# Substitutions in a nanobody designed against CutA

The target is the divalent-cation tolerance protein CutA from a Marinimicrobia bacterium.

Target sequence: MNPVIFFTTVENKRKAQSIGNHLVKNRLAACVNIISNIESIYHWKDQLQQDTEFLLMIKSDASKKENIQKIFDNYHPYDLPELIMVTIDDGSIEYLEWMKQNLSKEMDE

Starting nanobody, numbered sequentially along the chain: QGQLVESGGGLVQPGGSLRLSCADAGSSFRFSTMAWYRQAPGKERELVARIRSSGNTVYADFVKGRFTISRDNAKSTLYLQMNSLKPEDTAMYYCARRERYRGRIEIYWGQGTRVTVSA

Folding the sequences together gives this model.
């Protein structure tokens, strides 16, 4: 296993929950944390914007990236959704093993 | 921001084929969902097909496998291969670039290219 955290942001809680549920049910994430009310500051058409969003921390394996993109293609509301990856360099042996086991099981119905 | 220019329309007999192209002079083609819409006289503009930046595609039910949408990100060009054309496919065909990002939505339209299917 190559443990990672994927990140994405969405506009509302319902979309965040939908994406999180699909990822866990399909064994593409061992856990998804939804962090409410983040502030996003960025340029859009050369104008500074500020929005309130939801951040998803998707605890997973690097090999799942392509299939996570497929879930985003179907369920993420943005045309250019964030999908970035950060490697997990270390952690408790038991927690990382729990992740590995959950990512290896058969998909939920 | 950038201009969308369609080409490839024309007159064709039923059962024939056409390939539509849409060149995008803008810098955001690679990051946008691109689509073809059509509008017959007296009717509303309707989606024909769309393709996400990832390559994921959706087709209207009336396409029934006859049309194929594709994109070339290096050339900033969108295509629609239209096979087995029928008279009811006669319409003005529009290229569209959708930029939906963090609650912001803008849609840019081309001027259209005419497709006429008649004996």
């Amino acid at each position: 296993m190559n443990p990672v955290i994927f990140f994405t942001t969405v506009e509302n809680k319902r979309k965040a929950q939908s994406i999180g549920n699909h990822l866990v049910k399909n064994r593409l994430a061992a856990c998804v944390n939804i962090i409410s009310n983040i502030e996003s500051i960025y340029h859009w058409k050369d104008q500074l914007q500020q929005d309130t969003e939801f951040l998803l921390m998707i605890k997973s394996d690097a090999s799942k990236k392509e299939n996570i993109q497929k879930i985003f293609d179907n369920y993420h509301p943005y045309d250019l959704p964030e999908l970035i990856m950060v490697t997990i360099d270390d952690g408790s042996i038991e927690y990382l093993e729990w992740m590995k086991q959950n990512l290896s099981k058969e998909m939920d119905e | 921001q950038g201009q969308l220019v369609e080409s490839g329309g024309g007159l064709v007999q039923p059962g024939g084929s056409l390939r539509l192209s849409c060149a995008d002079a803008g810098s955001s083609f690679r990051f946008s969902t691109m689509a073809w819409y059509r509008q017959a006289p007296g009717k509303e503009r309707e989606l024909v097909a769309r393709i996400r930046s990832s390559g994921n595609t959706v087709y209207a039910d009336f396409v029934k496998g006859r049309f194929t949408i594709s994109r070339d990100n290096a050339k900033s060009t969108l295509y629609l291969q239209m096979n087995s054309l029928k008279p009811e496919d006669t319409a003005m065909y529009y290229c569209a670039r959708r930029e939906r990002y963090r609650g912001r939505i803008e849609i840019y339209w081309g001027q259209g290219t005419r497709v006429t299917v008649s004996a």

All structures and outcomes here come from computational prediction, not from measurement.

## Mutant 1

R98N, Y101V and R102K alter the binder's CDR3 loop. Arg98 pairs with target Asp79, Tyr101 rests against target Tyr42, Trp44 and Leu80, and Arg102 forms a salt bridge with target Glu53. The mutant comes out behind the starting design in the prediction. It cannot be placed reliably on CutA, so no single substitution can be blamed.

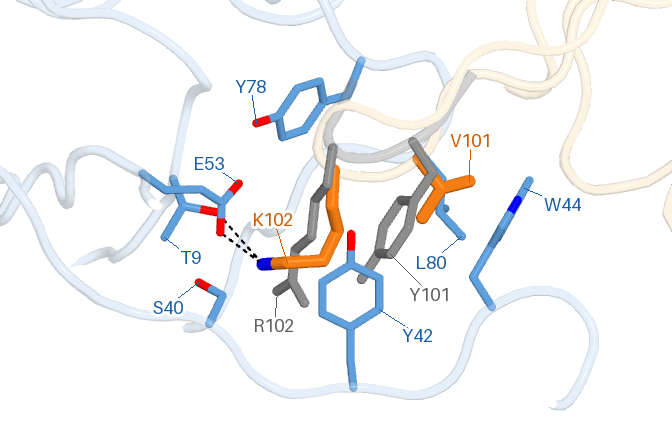
R102K and Y101V near target Tyr42, Trp44 and Glu53, with old side chains gray, new ones orange and target residues blue. Here and below, any dashes link polar atoms that lie close in one sampled model; the discussion ignores those that don't recur across predictions.

## Mutant 2

F31K replaces a CDR1 ring that touches target Leu80. The prediction is about level, and Phe31 stays. Lys31 finds no lasting partner, and some contacts with target Asp73 and Asp79 lapse, yet the even result suggests that the ring contributes little.

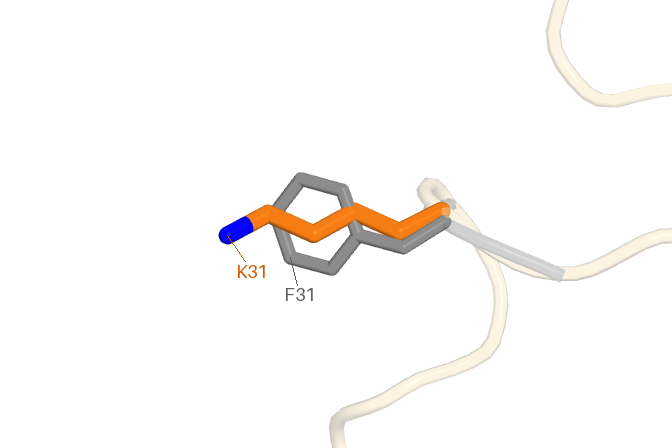
F31K, with the old binder laid onto the new pose.

## Mutant 3

R104H changes a CDR3 arginine that hydrogen-bonds to target Tyr42 and Gln49, leans on Trp44 and pairs with Asp51. This mutant comes out ahead and becomes the running best. His104 gives up the salt bridge but keeps the hydrogen bond to target Tyr42, while packing against that ring, Trp44 and Gln49. A compact ring probably suits this aromatic strand surface better than a long, charged chain.

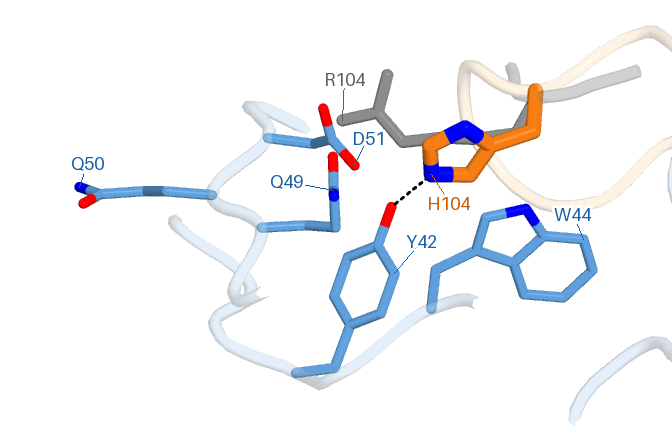
R104H beside target Tyr42, Trp44, Gln49 and Asp51.

## Mutant 4

T33R and R98K change two partners of target Asp79, while R102D reverses the charge facing target Glu53. The prediction puts the mutant far behind the running best. No dependable pose emerges, although repulsion between the new aspartate and that glutamate is a plausible contributor.

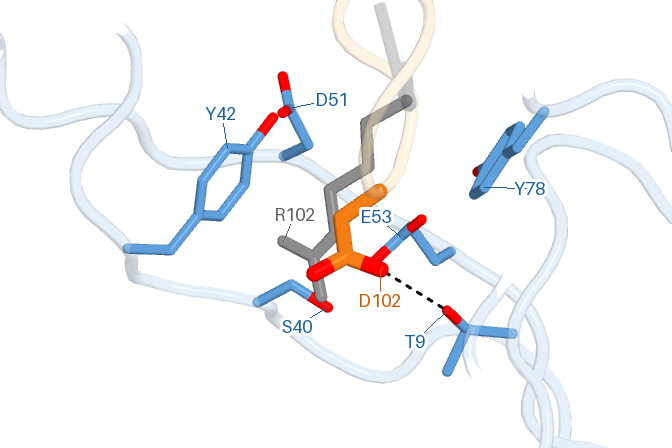
R102D near target Tyr42, Asp51 and Glu53.

## Mutant 5

F31N removes the ring beside target Leu80, and R102H shortens the side chain reaching target Tyr42, Glu53 and Tyr78. The pair comes out behind, with an uncertain placement. Histidine, being mostly neutral, may be a poor partner for the glutamate.

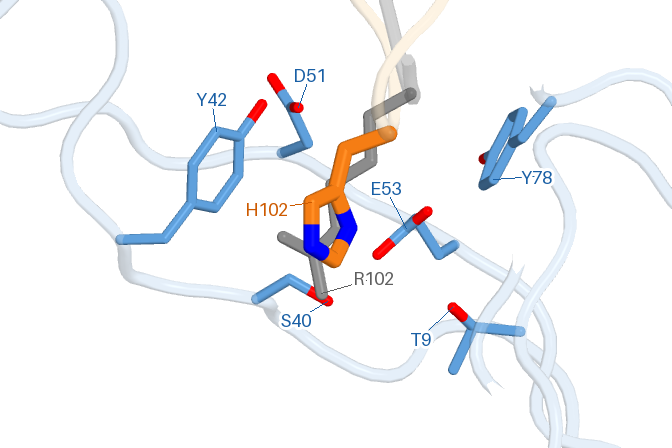
R102H near target Tyr42, Glu53 and Tyr78.

## Mutant 6

S53M enlarges a CDR2 residue that grazes target Asp79, R100K changes a partner of target Glu11, Pro77 and Asp79, and R102Y removes the charge facing target Glu53. The mutant falls far behind. Its pose is too uncertain to interpret, but position 102 has again lost its cation.

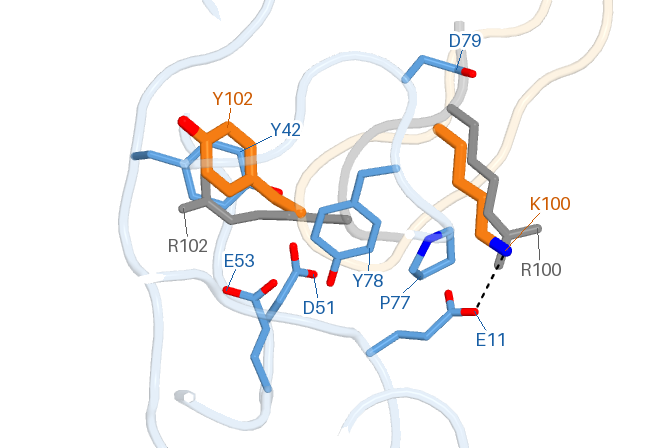
R102Y and R100K near target Glu11, Glu53 and Asp79.

## Mutant 7

N56F replaces a CDR2 asparagine lying against target Asp73, and R102K offers target Glu53 a different cation. The combination comes out ahead, and both substitutions carry forward. Phe56 covers Asp73 and Asn74 on the target's helix, while Lys102 preserves the arginine's salt bridge and packing. Either broader helix contact or a better-fitting cation could account for the gain.

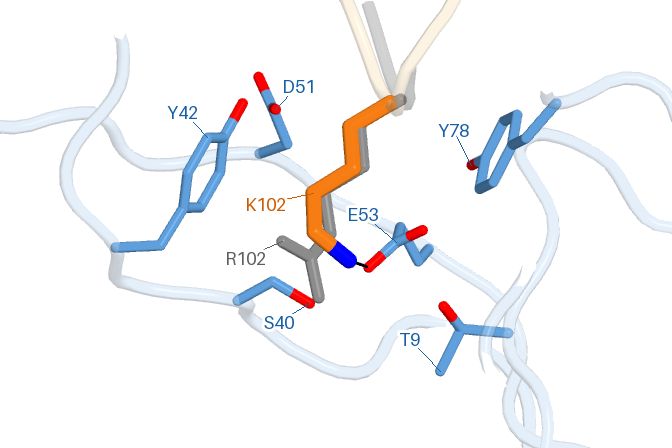
R102K among target Tyr42, Glu53 and Tyr78.

## Mutant 8

S53T, I105R and I107E modify the margins of the interface: Ser53 only brushes target Asp79, and neither CDR3 isoleucine has a regular partner. The prediction places this mutant ahead, making it the running best.

Arg105 takes over the salt bridge to target Glu11 from binder Arg100, which now pairs with target Asp79. Thr53 remains marginal, and Glu107 makes no stable contact. Giving each acid its own arginine may be the benefit, though the three substitutions are not separated.

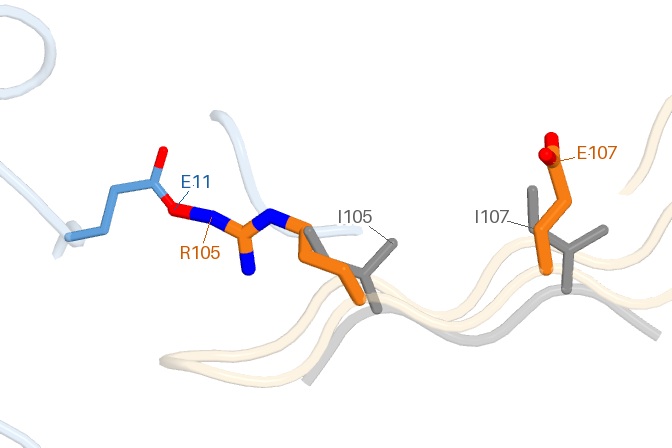
I105R and I107E, with target Glu11.

## Mutant 9

Y101R and H104Q replace the rings on target Tyr42 and Trp44, and R105A removes the partner of target Glu11. The result lands far behind. Arg101 reaches target Glu53 but leaves Leu80, Gln104 retains only target Trp44, and Ala105 has no partner. The new salt bridge apparently cannot offset the combined losses.

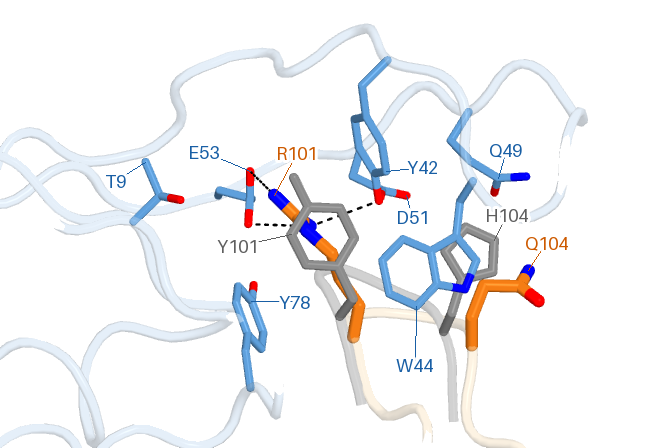
Y101R and H104Q near target Tyr42, Trp44 and Glu53.

## Mutant 10

S54Y enlarges a CDR2 serine that hydrogen-bonds to target Asp73. It comes out behind. Tyr54 lies against target Gln69 and Pro81 instead, suggesting that the short hydrogen bond is worth more here than added bulk.

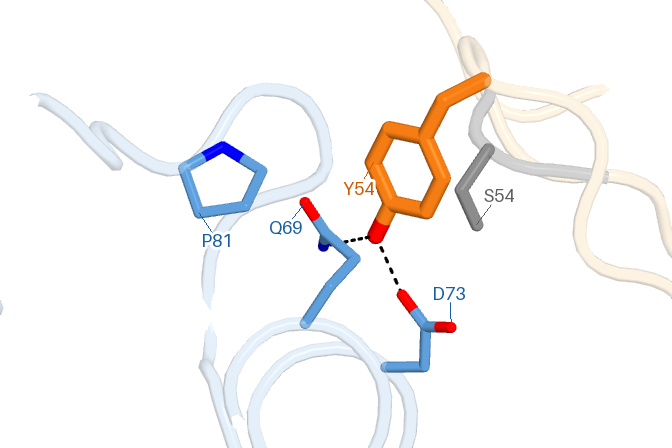
S54Y with target Gln69, Asp73 and Pro81.

## Mutant 11

R100L replaces an arginine that pairs with target Asp79 and hydrogen-bonds to the backbone of target Pro77. This one substitution leaves the design far behind in the prediction. Leu100 keeps the main-chain hydrogen bonds to target Asp79 but loses both polar side-chain interactions. The arginine's charged tip therefore seems central to holding this target loop.

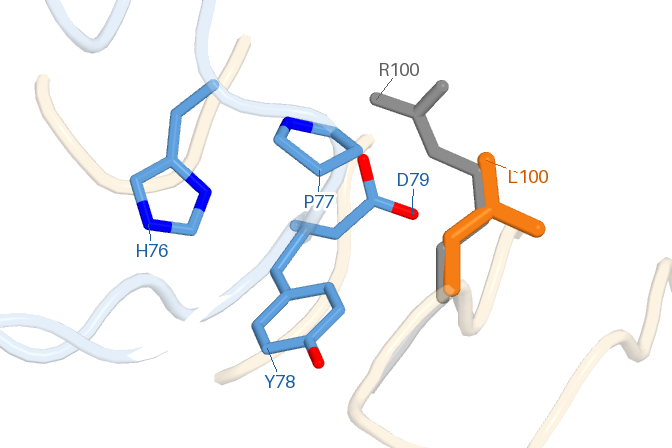
R100L beside target Pro77, Tyr78 and Asp79.

## Mutant 12

K102L changes the lysine that pairs with target Glu53 amid Ser40, Tyr42 and Tyr78. The mutant finishes behind. Leu102 still touches target Tyr42, but lies against the acids Asp51 and Glu53 with no balancing charge, and neighbouring binder residues lose contacts. Nonpolar packing alone appears insufficient here.

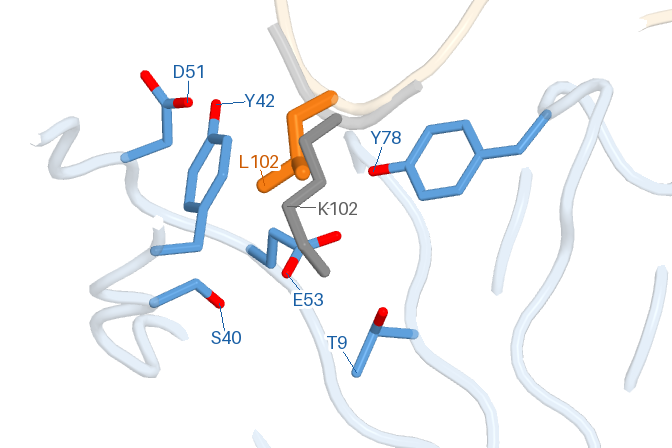
K102L among target Tyr42, Asp51 and Glu53.

## Mutant 13

S54K replaces the serine bonded to target Asp73, while K102R and R105K exchange the cations facing target Glu53 and Glu11. Together they come out far behind. Both salt bridges survive, but Lys54 makes no hydrogen bond to target Asp73, and binder Arg100 loses its bond to target Pro77. These losses may contribute, though they do not clearly explain so large a drop.

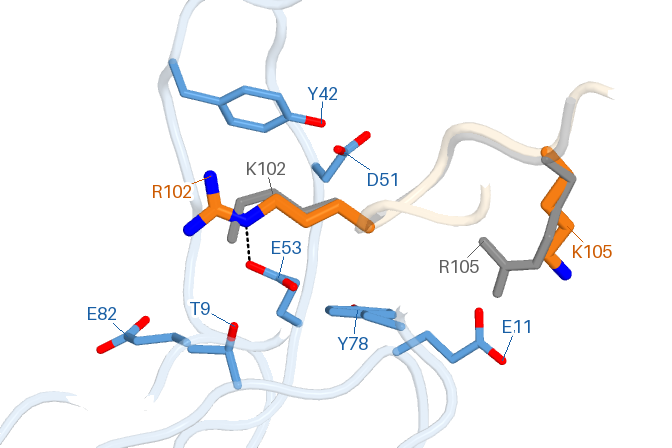
K102R and R105K with target Glu11 and Glu53.

## Mutant 14

Y101R, now alone, replaces the ring lying on target Tyr42, Trp44 and Leu80. The prediction ranks it behind. Arg101 trades target Leu80 for Tyr78, and binder Lys102 loses its salt bridge to target Glu53. The tyrosine may both cover the hydrophobic patch and keep its neighbour in position.

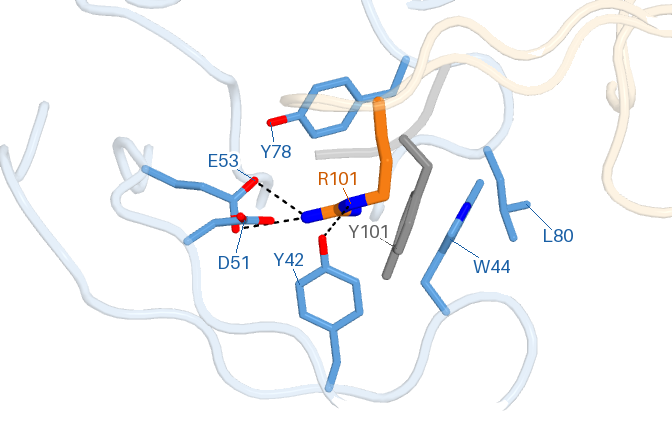
Y101R near target Tyr42, Trp44, Tyr78 and Leu80.

## Mutant 15

T53Y enlarges a residue at the edge of target Asp79, K102N neutralizes the partner of target Glu53, and H104M removes the ring bonded to target Tyr42. This mutant ends up far behind. Tyr53 gains contact with target Asp79, Leu80 and Pro81, but Asn102 makes a hydrogen bond in place of a salt bridge, and Met104 packs without hydrogen bonding. The polar losses may outweigh the added surface.

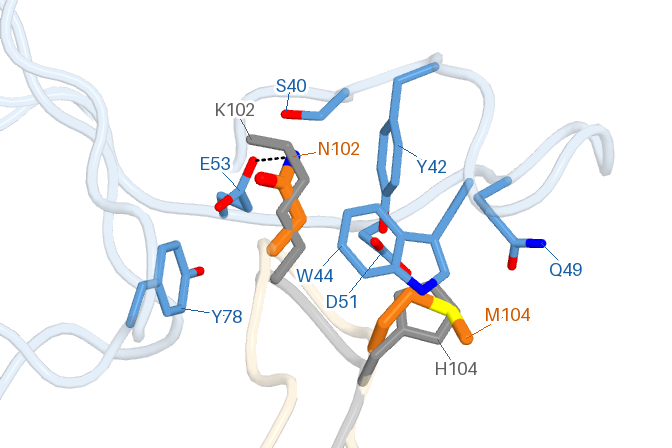
K102N and H104M near target Tyr42, Trp44 and Glu53.

## Mutant 16

F56R puts a cation where a ring rests on target Asp73. The two designs come out roughly even, so Phe56 remains. Arg56 forms a salt bridge with that aspartate but also approaches target Lys70, and the attraction and repulsion may cancel.

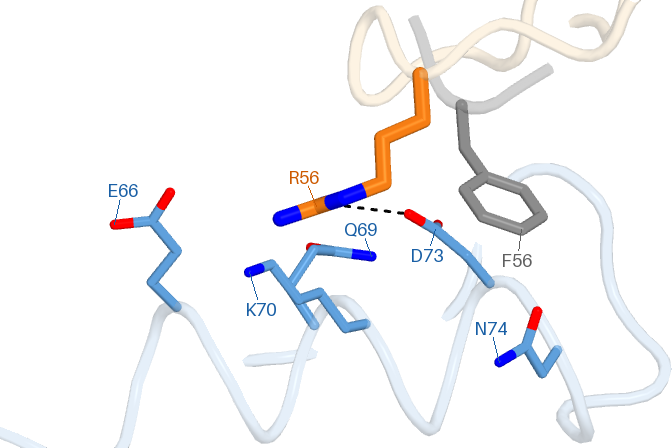
F56R beside target Lys70 and Asp73.

## Mutant 17

R100K changes the arginine holding target Pro77 and Asp79, and H104G strips away the side chain on target Tyr42, Trp44 and Gln49. The mutant comes out behind. Lys100 pairs with target Glu11 instead of Asp79, binder Arg105 loses its salt bridge, and Gly104 scarcely reaches the target. Either substitution could be responsible.

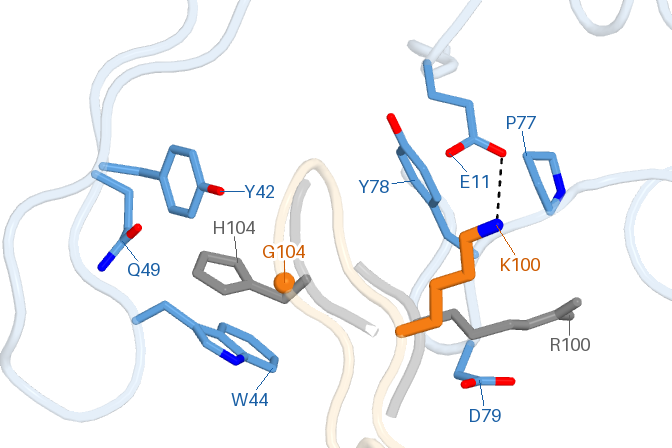
R100K and H104G with target Glu11, Tyr42 and Asp79.

## Mutant 18

Y101L replaces the ring on the target's hydrophobic patch, R105S removes the partner of target Glu11, and Y108F deletes a hydroxyl from the residue bonded to target Lys45. The prediction leaves the trio behind. Leu101 keeps target Trp44 and Leu80 but misses Tyr42, and both polar links disappear, so the cost may be shared.

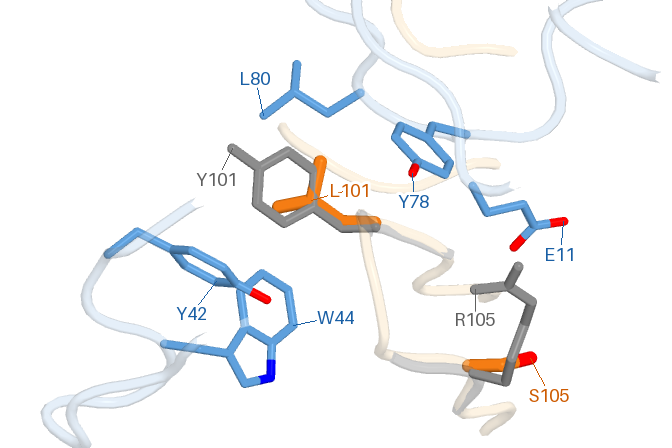
Y101L and R105S near target Glu11, Trp44 and Leu80.

## Mutant 19

K102I and Y108W replace the partners of target Glu53 and Lys45, respectively. The mutant comes out behind. Ile102 sits among the target's acids and tyrosines without a salt bridge, and Trp108 has no consistent contact. As with leucine at 102, the missing charge is a likely factor, though it is not isolated here.

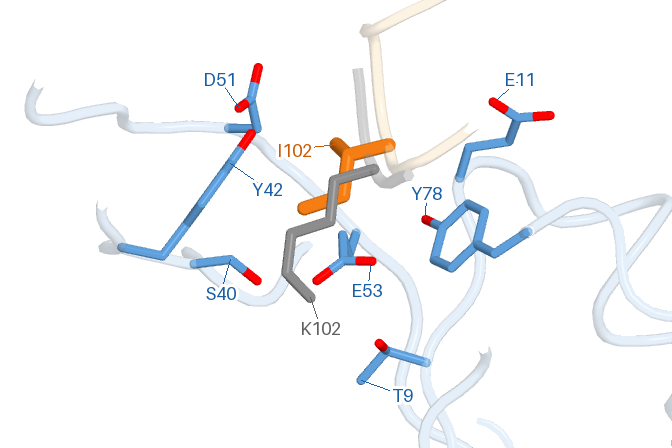
K102I among target Tyr42, Asp51, Glu53 and Tyr78.

## What CutA wants from a binder

The best design overall is mutant 8, which carries S53T, N56F, R102K, R104H, I105R and I107E. It comes out far ahead of the start, with an interface predicted at moderate confidence.

Final sequence: QGQLVESGGGLVQPGGSLRLSCADAGSSFRFSTMAWYRQAPGKERELVARIRTSGFTVYADFVKGRFTISRDNAKSTLYLQMNSLKPEDTAMYYCARRERYKGHREEYWGQGTRVTVSA

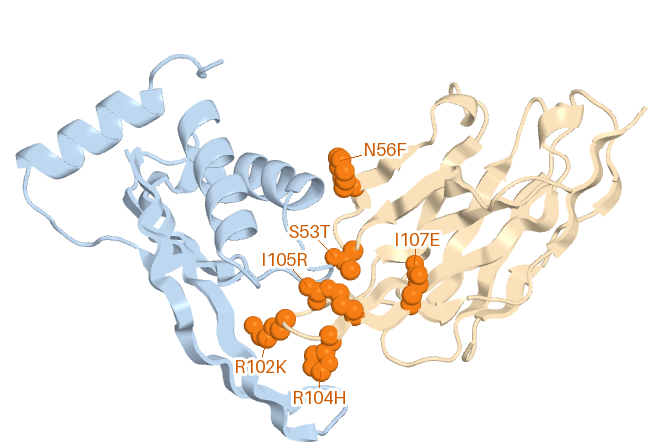
The final complex, with the target pale blue, the binder pale orange and side chains that differ from the start as orange spheres.

The predictions favor a CDR3 that matches the target's acids with cations: Arg100 for target Asp79, Lys102 for target Glu53 and, less certainly, Arg105 for target Glu11. On the aromatic surface of target Tyr42 and Trp44, they favor the binder rings Tyr101 and His104. In CDR2 they prefer a small hydrogen-bonding residue, Ser54, facing target Asp73. Binder Thr33, Arg98 and Tyr108 add polar contacts whose individual value is untested.

Binder positions 31 and 56 appear more tolerant. The changes to avoid are a neutral or acidic residue at 102, a nonpolar one at 100, bulk at 54 and loss of the rings at 101 and 104. An extra salt bridge brings no predicted gain by itself, particularly where the new charge sits beside a like one.